# Side-chain requirements of a minibinder for a DUF721 domain protein

The site on this DUF721 domain-containing protein from Flavobacteriales posed a mixed chemical problem. Helical leucines, an isoleucine and a tyrosine offered nonpolar surface, while lysines, an arginine and an acidic loop presented charges that are costly to remove from water.

Target sequence: MSKRNSNQTTLKEAIDRLLQAYKLKGKMQELDIVSSWEQIMGRTIAKRTKDLYIKDKVLVVKLDSSVLREELQMGKSKIIELINQHAGEEVVNEIILK

Starting 81-residue binder: SNEERAILEGLVRDHRELKRVAKENLGTATPEEVDQIRTIVEAGRDTLAAVRDPALADVKAELQQAVDELEAVYKEAEAAQ

Modelled complex:
Amino acid sequence: MSKRNSNQTTLKEAIDRLLQAYKLKGKMQELDIVSSWEQIMGRTIAKRTKDLYIKDKVLVVKLDSSVLREELQMGKSKIIELINQHAGEEVVNEIILK
Amino acid sequence: SNEERAILEGLVRDHRELKRVAKENLGTATPEEVDQIRTIVEAGRDTLAAVRDPALADVKAELQQAVDELEAVYKEAEAAQ
């Protein structure tokens, strides 16, 4: 059976491949930030972080300390700068602290 | 990084393939498929705006061209609706 016949790409397949490629890029950027969180923010903040994810350029950080949450709230713009500097591109433009 | 370059190179290849296939299927593309192509063009524009590393300038330029060409095909497909 010719591989050329079985490899003919439909419009739906070409669309789905590229949608998935953009989804994968976003997931890899998220995993990079998550795996580097201690490097970016330091041990104290990383230790108190219960959850961390990115959706639509919004970083959501769940912390187990209200004092730390308040302190980070005051430094959001610097945190965004550090994250994007680490990534080499604008990955985050807003932070929600929970 | 080498991973970001590889991802962008893959996006260029996939954009070029989508352009070719969409051009071949303008008359039969569904409204949903045309909207998905628009979404892909928008994702490409967002990616281009976000890439700042000068070491990626060559692959960024290739992606810019691929996104521009796909947008032209999208406009043809939209007009055929």
């Amino acid at each position: 059976m010719s591989k050329r016949n079985s490899n003919q790409t439909t419009l739906k397949e070409a669309i789905d491949r590229l949608l998935q490629a953009y989804k994968l890029k976003g997931k890899m950027q998220e995993l990079d930030i998550v795996s580097s969180w201690e490097q970016i923010m330091g041990r104290t903040i990383a230790k108190r972080t219960k959850d961390l994810y990115i959706k639509d350029k919004v970083l959501v950080v769940k912390l187990d300390s209200s004092v730390l949450r308040e302190e980070l709230q005051m430094g959001k713009s610097k945190i965004i700068e550090l994250i994007n500097q680490h990534a080499g591109e604008e990955v985050v433009n807003e932070i929600i602290l929970k | 990084s080498n991973e970001e370059r590889a991802i962008l190179e893959g996006l260029v290849r996939d954009h070029r393939e989508l352009k070719r296939v969409a051009k071949e299927n303008l008359g039969t593309a569904t409204p949903e498929e045309v909207d998905q192509i628009r979404t892909i063009v928008e994702a490409g524009r967002d990616t281009l705006a976000a890439v700042r590393d000068p070491a990626l300038a060559d692959v960024k330029a290739e992606l810019q061209q691929a996104v521009d060409e796909l947008e032209a095909v999208y406009k043809e497909a939209e007009a055929a609706q």

All structures and all statements about binding came from prediction, and none from measurement. Each design added binder mutations to the incumbent, the best sequence up to that point. Residues below are the binder's unless assigned to the target.

1. The predicted interaction of the E3K, V21L, Q64L, A77L variant kept roughly the strength of the starting design, which remained the incumbent. L21 retained target T9 and L11 but lost target A14. N25 gained packing on target L11, while E17 lost its hydrogen bond to target T9, changes that may have cancelled. The other mutated positions made little or no contact.

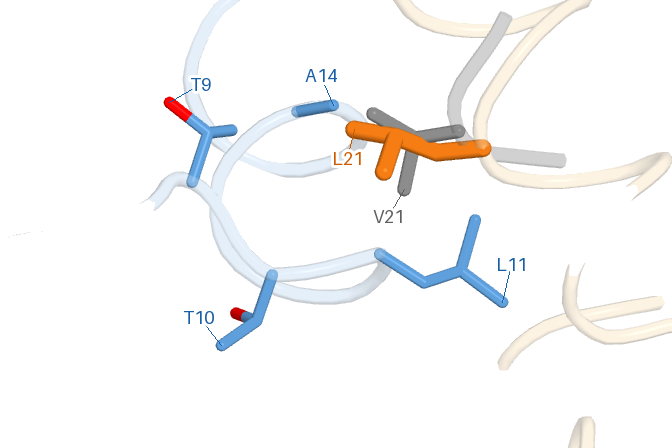
V21L beside target T9, T10, L11 and A14, with the old side chain gray, the new one orange and target residues blue. Only one of the repeated predictions is pictured each time, with dashes for its possible hydrogen bonds; the text goes by what most predictions agree on, which may be fewer bonds.

2. With L11W, E17Q, L18I and N25E, computed affinity seemed far lower than the incumbent's. In helix 1, L11 had rested on target A21 and Y22, and L18 on target A14, I15 and L18. Reshaping both side chains may have spoiled this nonpolar fit, but no reliable pose emerged to show it.

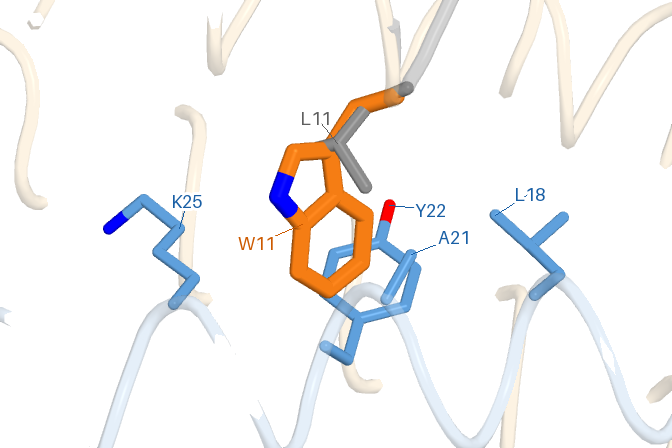
L11W, laid onto the earlier pose, with target L18, A21, Y22 and K25.

3. Introduced into helix 2, A43L and G44L compromised the predicted affinity. Position 43 still lay against target Y22, and the backbone at 44 gained a hydrogen bond to that tyrosine. These contacts did not explain the loss.

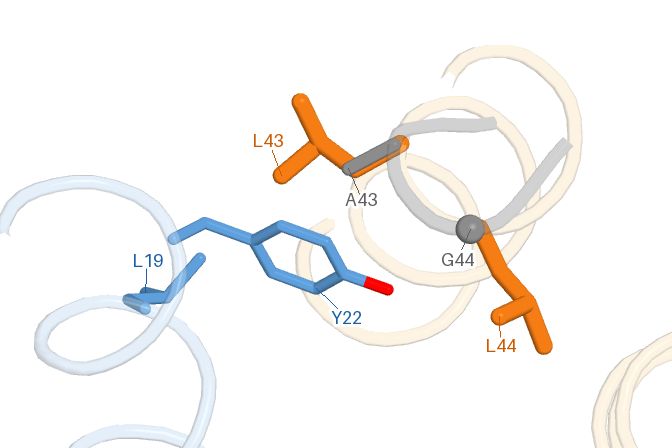
A43L and G44L with target L19 and Y22.

4. In the E33Y, Q36L variant, the binder's modelled hold was weaker. Both helix 2 positions stayed on target I15, and the tyrosine also reached target K12. The pose shifted, however, and I7 left target K25 and M28, so local packing was perhaps gained at the expense of helix 1.

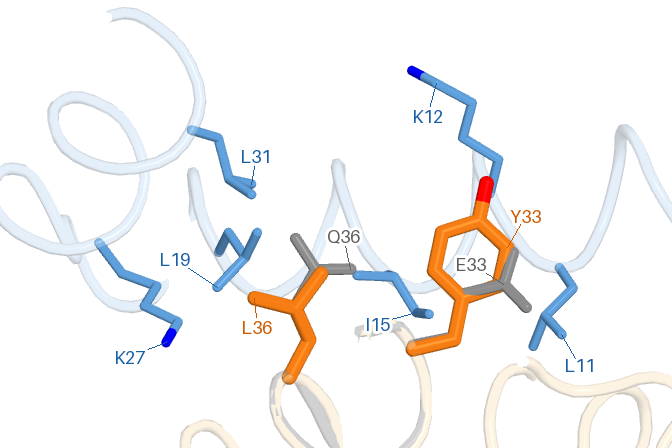
E33Y and Q36L near target L11, K12, I15 and L19, with the old binder laid onto the new pose.

5. Combining L8Y, H15V, N25I and R52M led to a predicted loss of affinity. Y8 hydrogen-bonded to target E89, I25 met target N7 and L11, and M52 lay against target N84, G88 and E89. Valine, however, lost both the packing and the hydrogen bond that H15 had made with target Y22, which may have outweighed those additions.

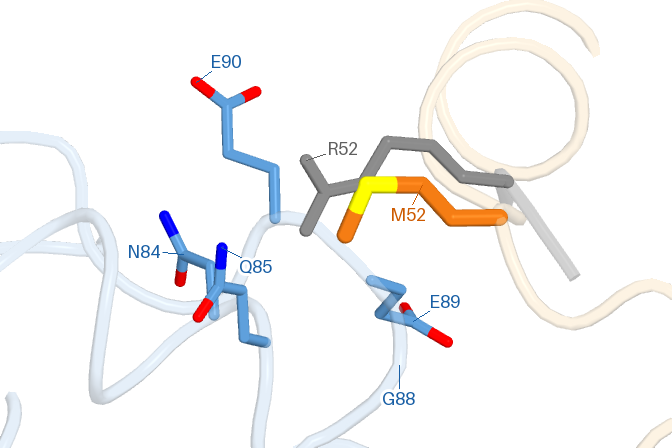
R52M with target N84, Q85, G88, E89 and E90.

6. Carrying L11E, L18F, E33I and T47V, the binder was expected to attach far less firmly. It could not be placed with confidence. A carboxylate where leucine had covered target A21 and Y22 was one plausible cause, and a bulky ring beside target A14 and I15 was another.

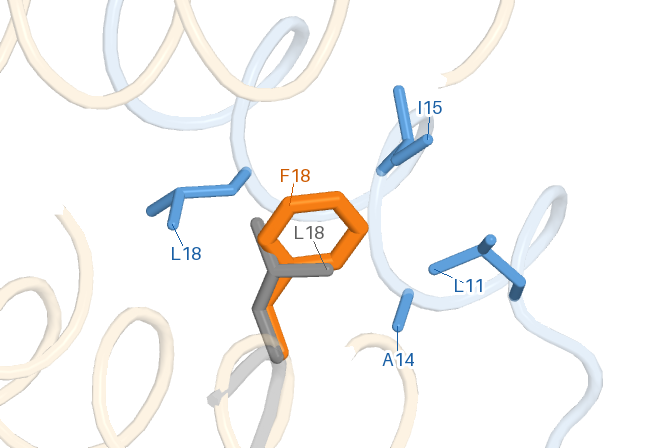
L18F, laid onto the earlier pose, with target L11, A14, I15 and L18.

7. The modelled interaction of the L18I, E33D, R52G, L63R variant lost much of the incumbent's strength. No dependable pose was found. Shorter side chains could have removed the packing of E33 on target L11 and I15 and the hydrogen bond from R52 to the target N84 backbone. Arginine at 63 might also have disturbed the binder's fold.

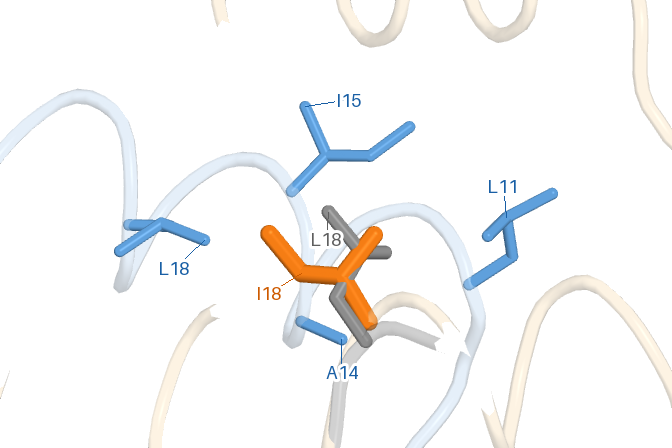
L18I, laid onto the earlier pose, with target L11, A14, I15 and L18.

8. With I7A and A50L, predicted affinity appeared about the same, and the incumbent stood. Position 7 lost target K25 and M28, and position 50 lost target E89, suggesting that these contacts contributed little in this background.

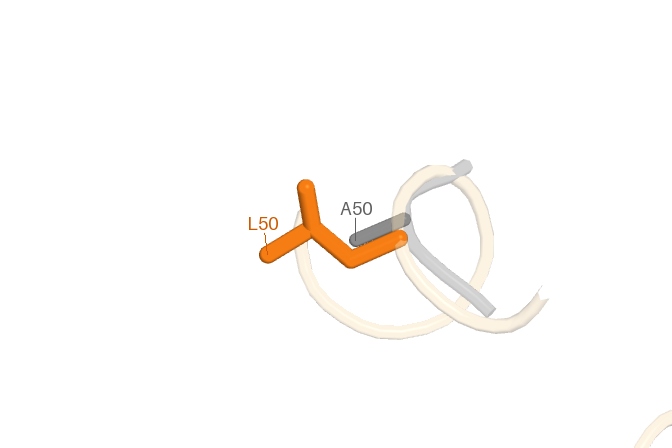
A50L, with the old binder laid onto the new pose and no target residue near enough to draw.

9. Placed in helix 1, L18I and A22V reduced the computed affinity. Isoleucine still met target A14, I15 and L18, and V22 packed against target L11. Yet H15 lost its packing on target Y22, and V21 on target A14. The two β-branched residues may have altered how the helix sat.

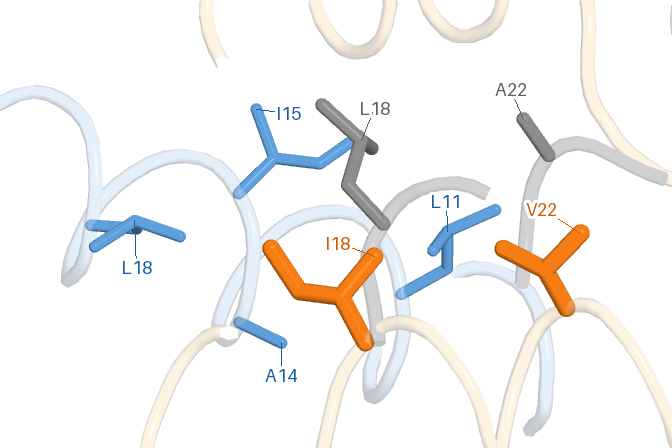
L18I and A22V with target L11, A14, I15 and L18.

10. In the I40V, A43F variant, the predicted hold was stronger, and this design became the incumbent. The smaller V40 kept target L18 and L19 but released target I15, while F43 presented an aromatic ring to target Y22 in place of a methyl group. The G44 backbone gained a hydrogen bond to that tyrosine, and V51 reached target E89. Fuller enclosure of the tyrosine plausibly helped, although neither mutation was tested alone.

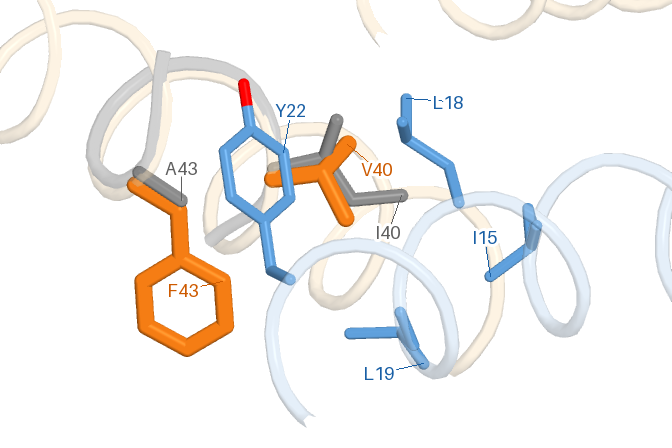
I40V and A43F with target I15, L18, L19 and Y22.

11. Adding T47D and A50W brought a predicted loss of affinity. D47, in helix 2, formed a salt bridge with target K25 but approached the like charge of target E89. Position 50 lost its backbone hydrogen bond with target E90, as did G44 with target Y22. Repulsion and lost bonds may together have exceeded the ion pair's benefit.

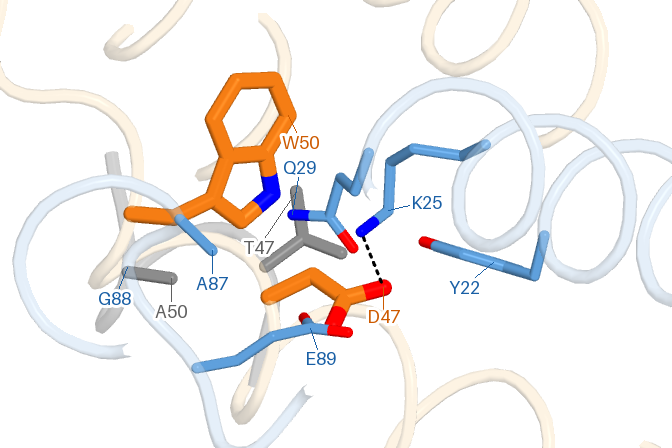
A50W and T47D near target Y22, K25, G88 and E89, with the old binder laid onto the new pose.

12. Bearing E4D, D14E, L18Q and A50Q, the binder was predicted to attach less firmly. It adopted a different pose: position 14 moved from target R17 and L18 to target M28, L31 and D32, and position 18 from target A14 and I15 to target L31. A polar glutamine probably suited the original nonpolar patch poorly.

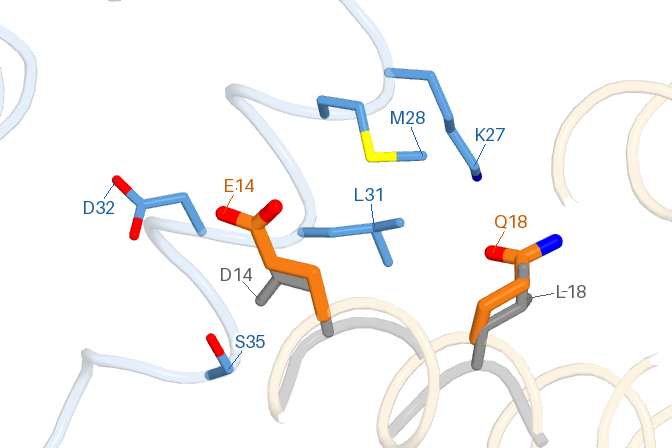
D14E and L18Q near target M28, L31 and D32, with the old binder laid onto the new pose.

13. The computed interaction of the E4R, T47I variant lost strength heavily against the incumbent. Position 4 left target G88 and E89 for a salt bridge with target D32 and a hydrogen bond to target S35. I47 settled on target Y22 and K25, while I7 and L11 lost that lysine and V21 lost target A14. The new contacts may have displaced helix 1.

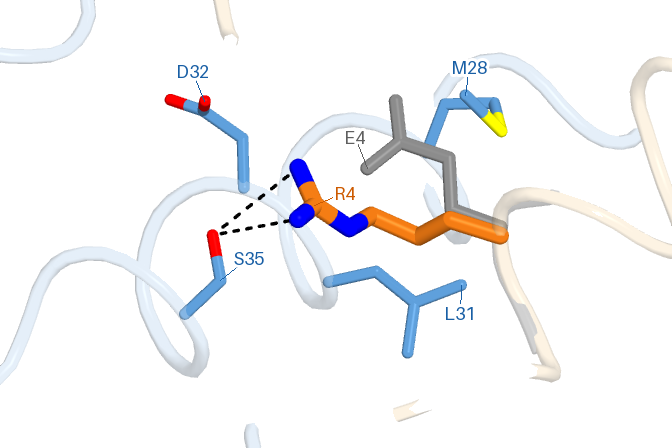
E4R near target M28, L31, D32 and S35, with the old binder laid onto the new pose.

14. With E3L, E4S, E33Q and E71D, predicted affinity appeared higher, and all four mutations passed into the incumbent. Position 3, previously free, now packed against target M28 and D32. Serine at 4 removed a negative charge near target E89 and hydrogen-bonded to the target A87 backbone. Q33 kept target L11 and I15, and D71 made no lasting contact, so the changes at 3 and 4 offered the likeliest, though unproven, explanation.

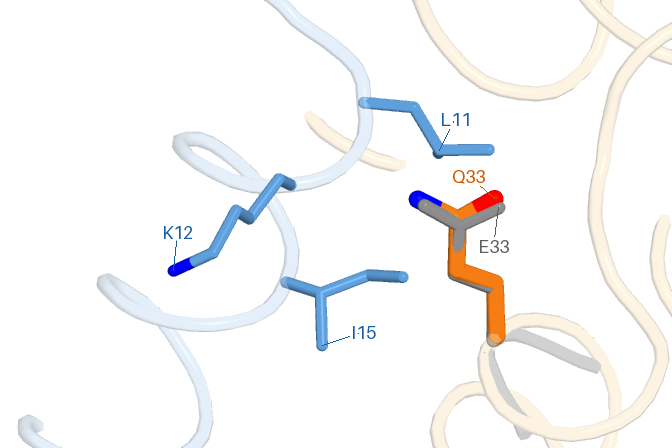
E33Q with target L11, K12 and I15.

15. Introduced together, Q33E, V40I, F43L and A77L roughly conserved the modelled affinity and were not retained. E33 kept the same partners, I40 regained target I15, and L43 still covered target Y22, although G44 lost its bond to that residue. L77 stayed off the interface. Leucine thus seemed acceptable at 43, which cast suspicion on G44L in design 3.

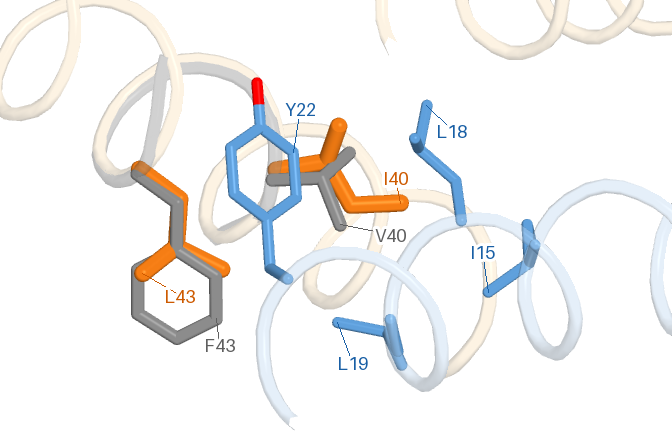
V40I and F43L with target I15, L18, L19 and Y22.

16. Carrying H15F and R52Q, the binder was expected to attach far less firmly. F15 kept target L18 but lost target Y22, to which it could offer no hydrogen bond. In the loop, Q52 lost arginine's salt bridge with target E90 and the backbone bond with target G88. The pose shifted and L3, S4 and I7 each lost a contact, consistent with the removal of one or both of two polar anchors.

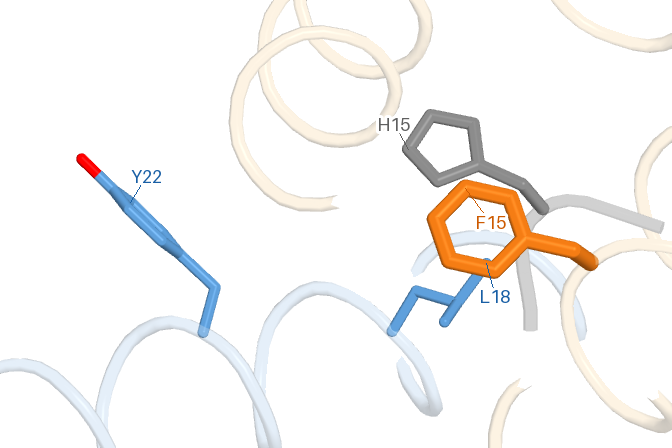
H15F with target L18 and Y22.

Design 14 was the best overall. It combined E3L, E4S, E33Q, I40V, A43F and E71D, had a confidently modelled interface, and was predicted to bind far better than the starting design.

Final sequence: SNLSRAILEGLVRDHRELKRVAKENLGTATPEQVDQIRTVVEFGRDTLAAVRDPALADVKAELQQAVDELDAVYKEAEAAQ

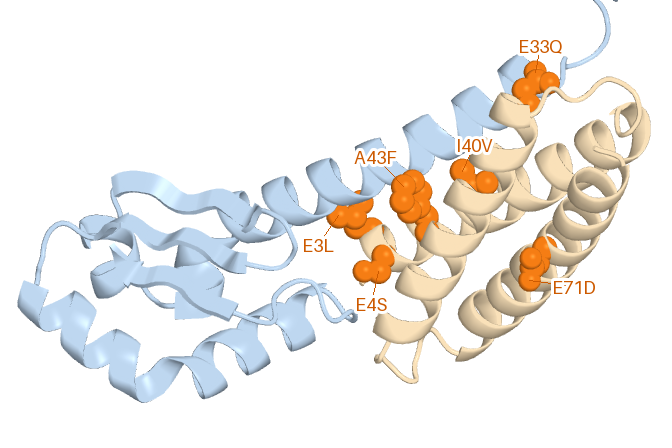
The final complex, with the target pale blue, the binder pale orange and side chains that differ from the start as orange spheres.

The predictions favored a nonpolar core of binder L11, L18, V21, I37 and valine or isoleucine at 40, laid along the target helix from L11 to Y22. Around target Y22, they favored a hydrogen-bonding histidine at 15, phenylalanine or leucine at 43, and glycine at 44. At the target's acidic loop, they favored arginine at 52, backbone hydrogen bonds from 50, 52 and 53, and a small neutral serine at 4, with leucine at 3 covering target M28.

They disfavored designs that replaced L11, H15, L18 or R52, or that placed arginine at 4, leucine at 44 or aspartate at 47. Because mutations always came in groups, these assignments remained inferences. More generally, additional contacts tended not to improve predicted binding when established ones were displaced.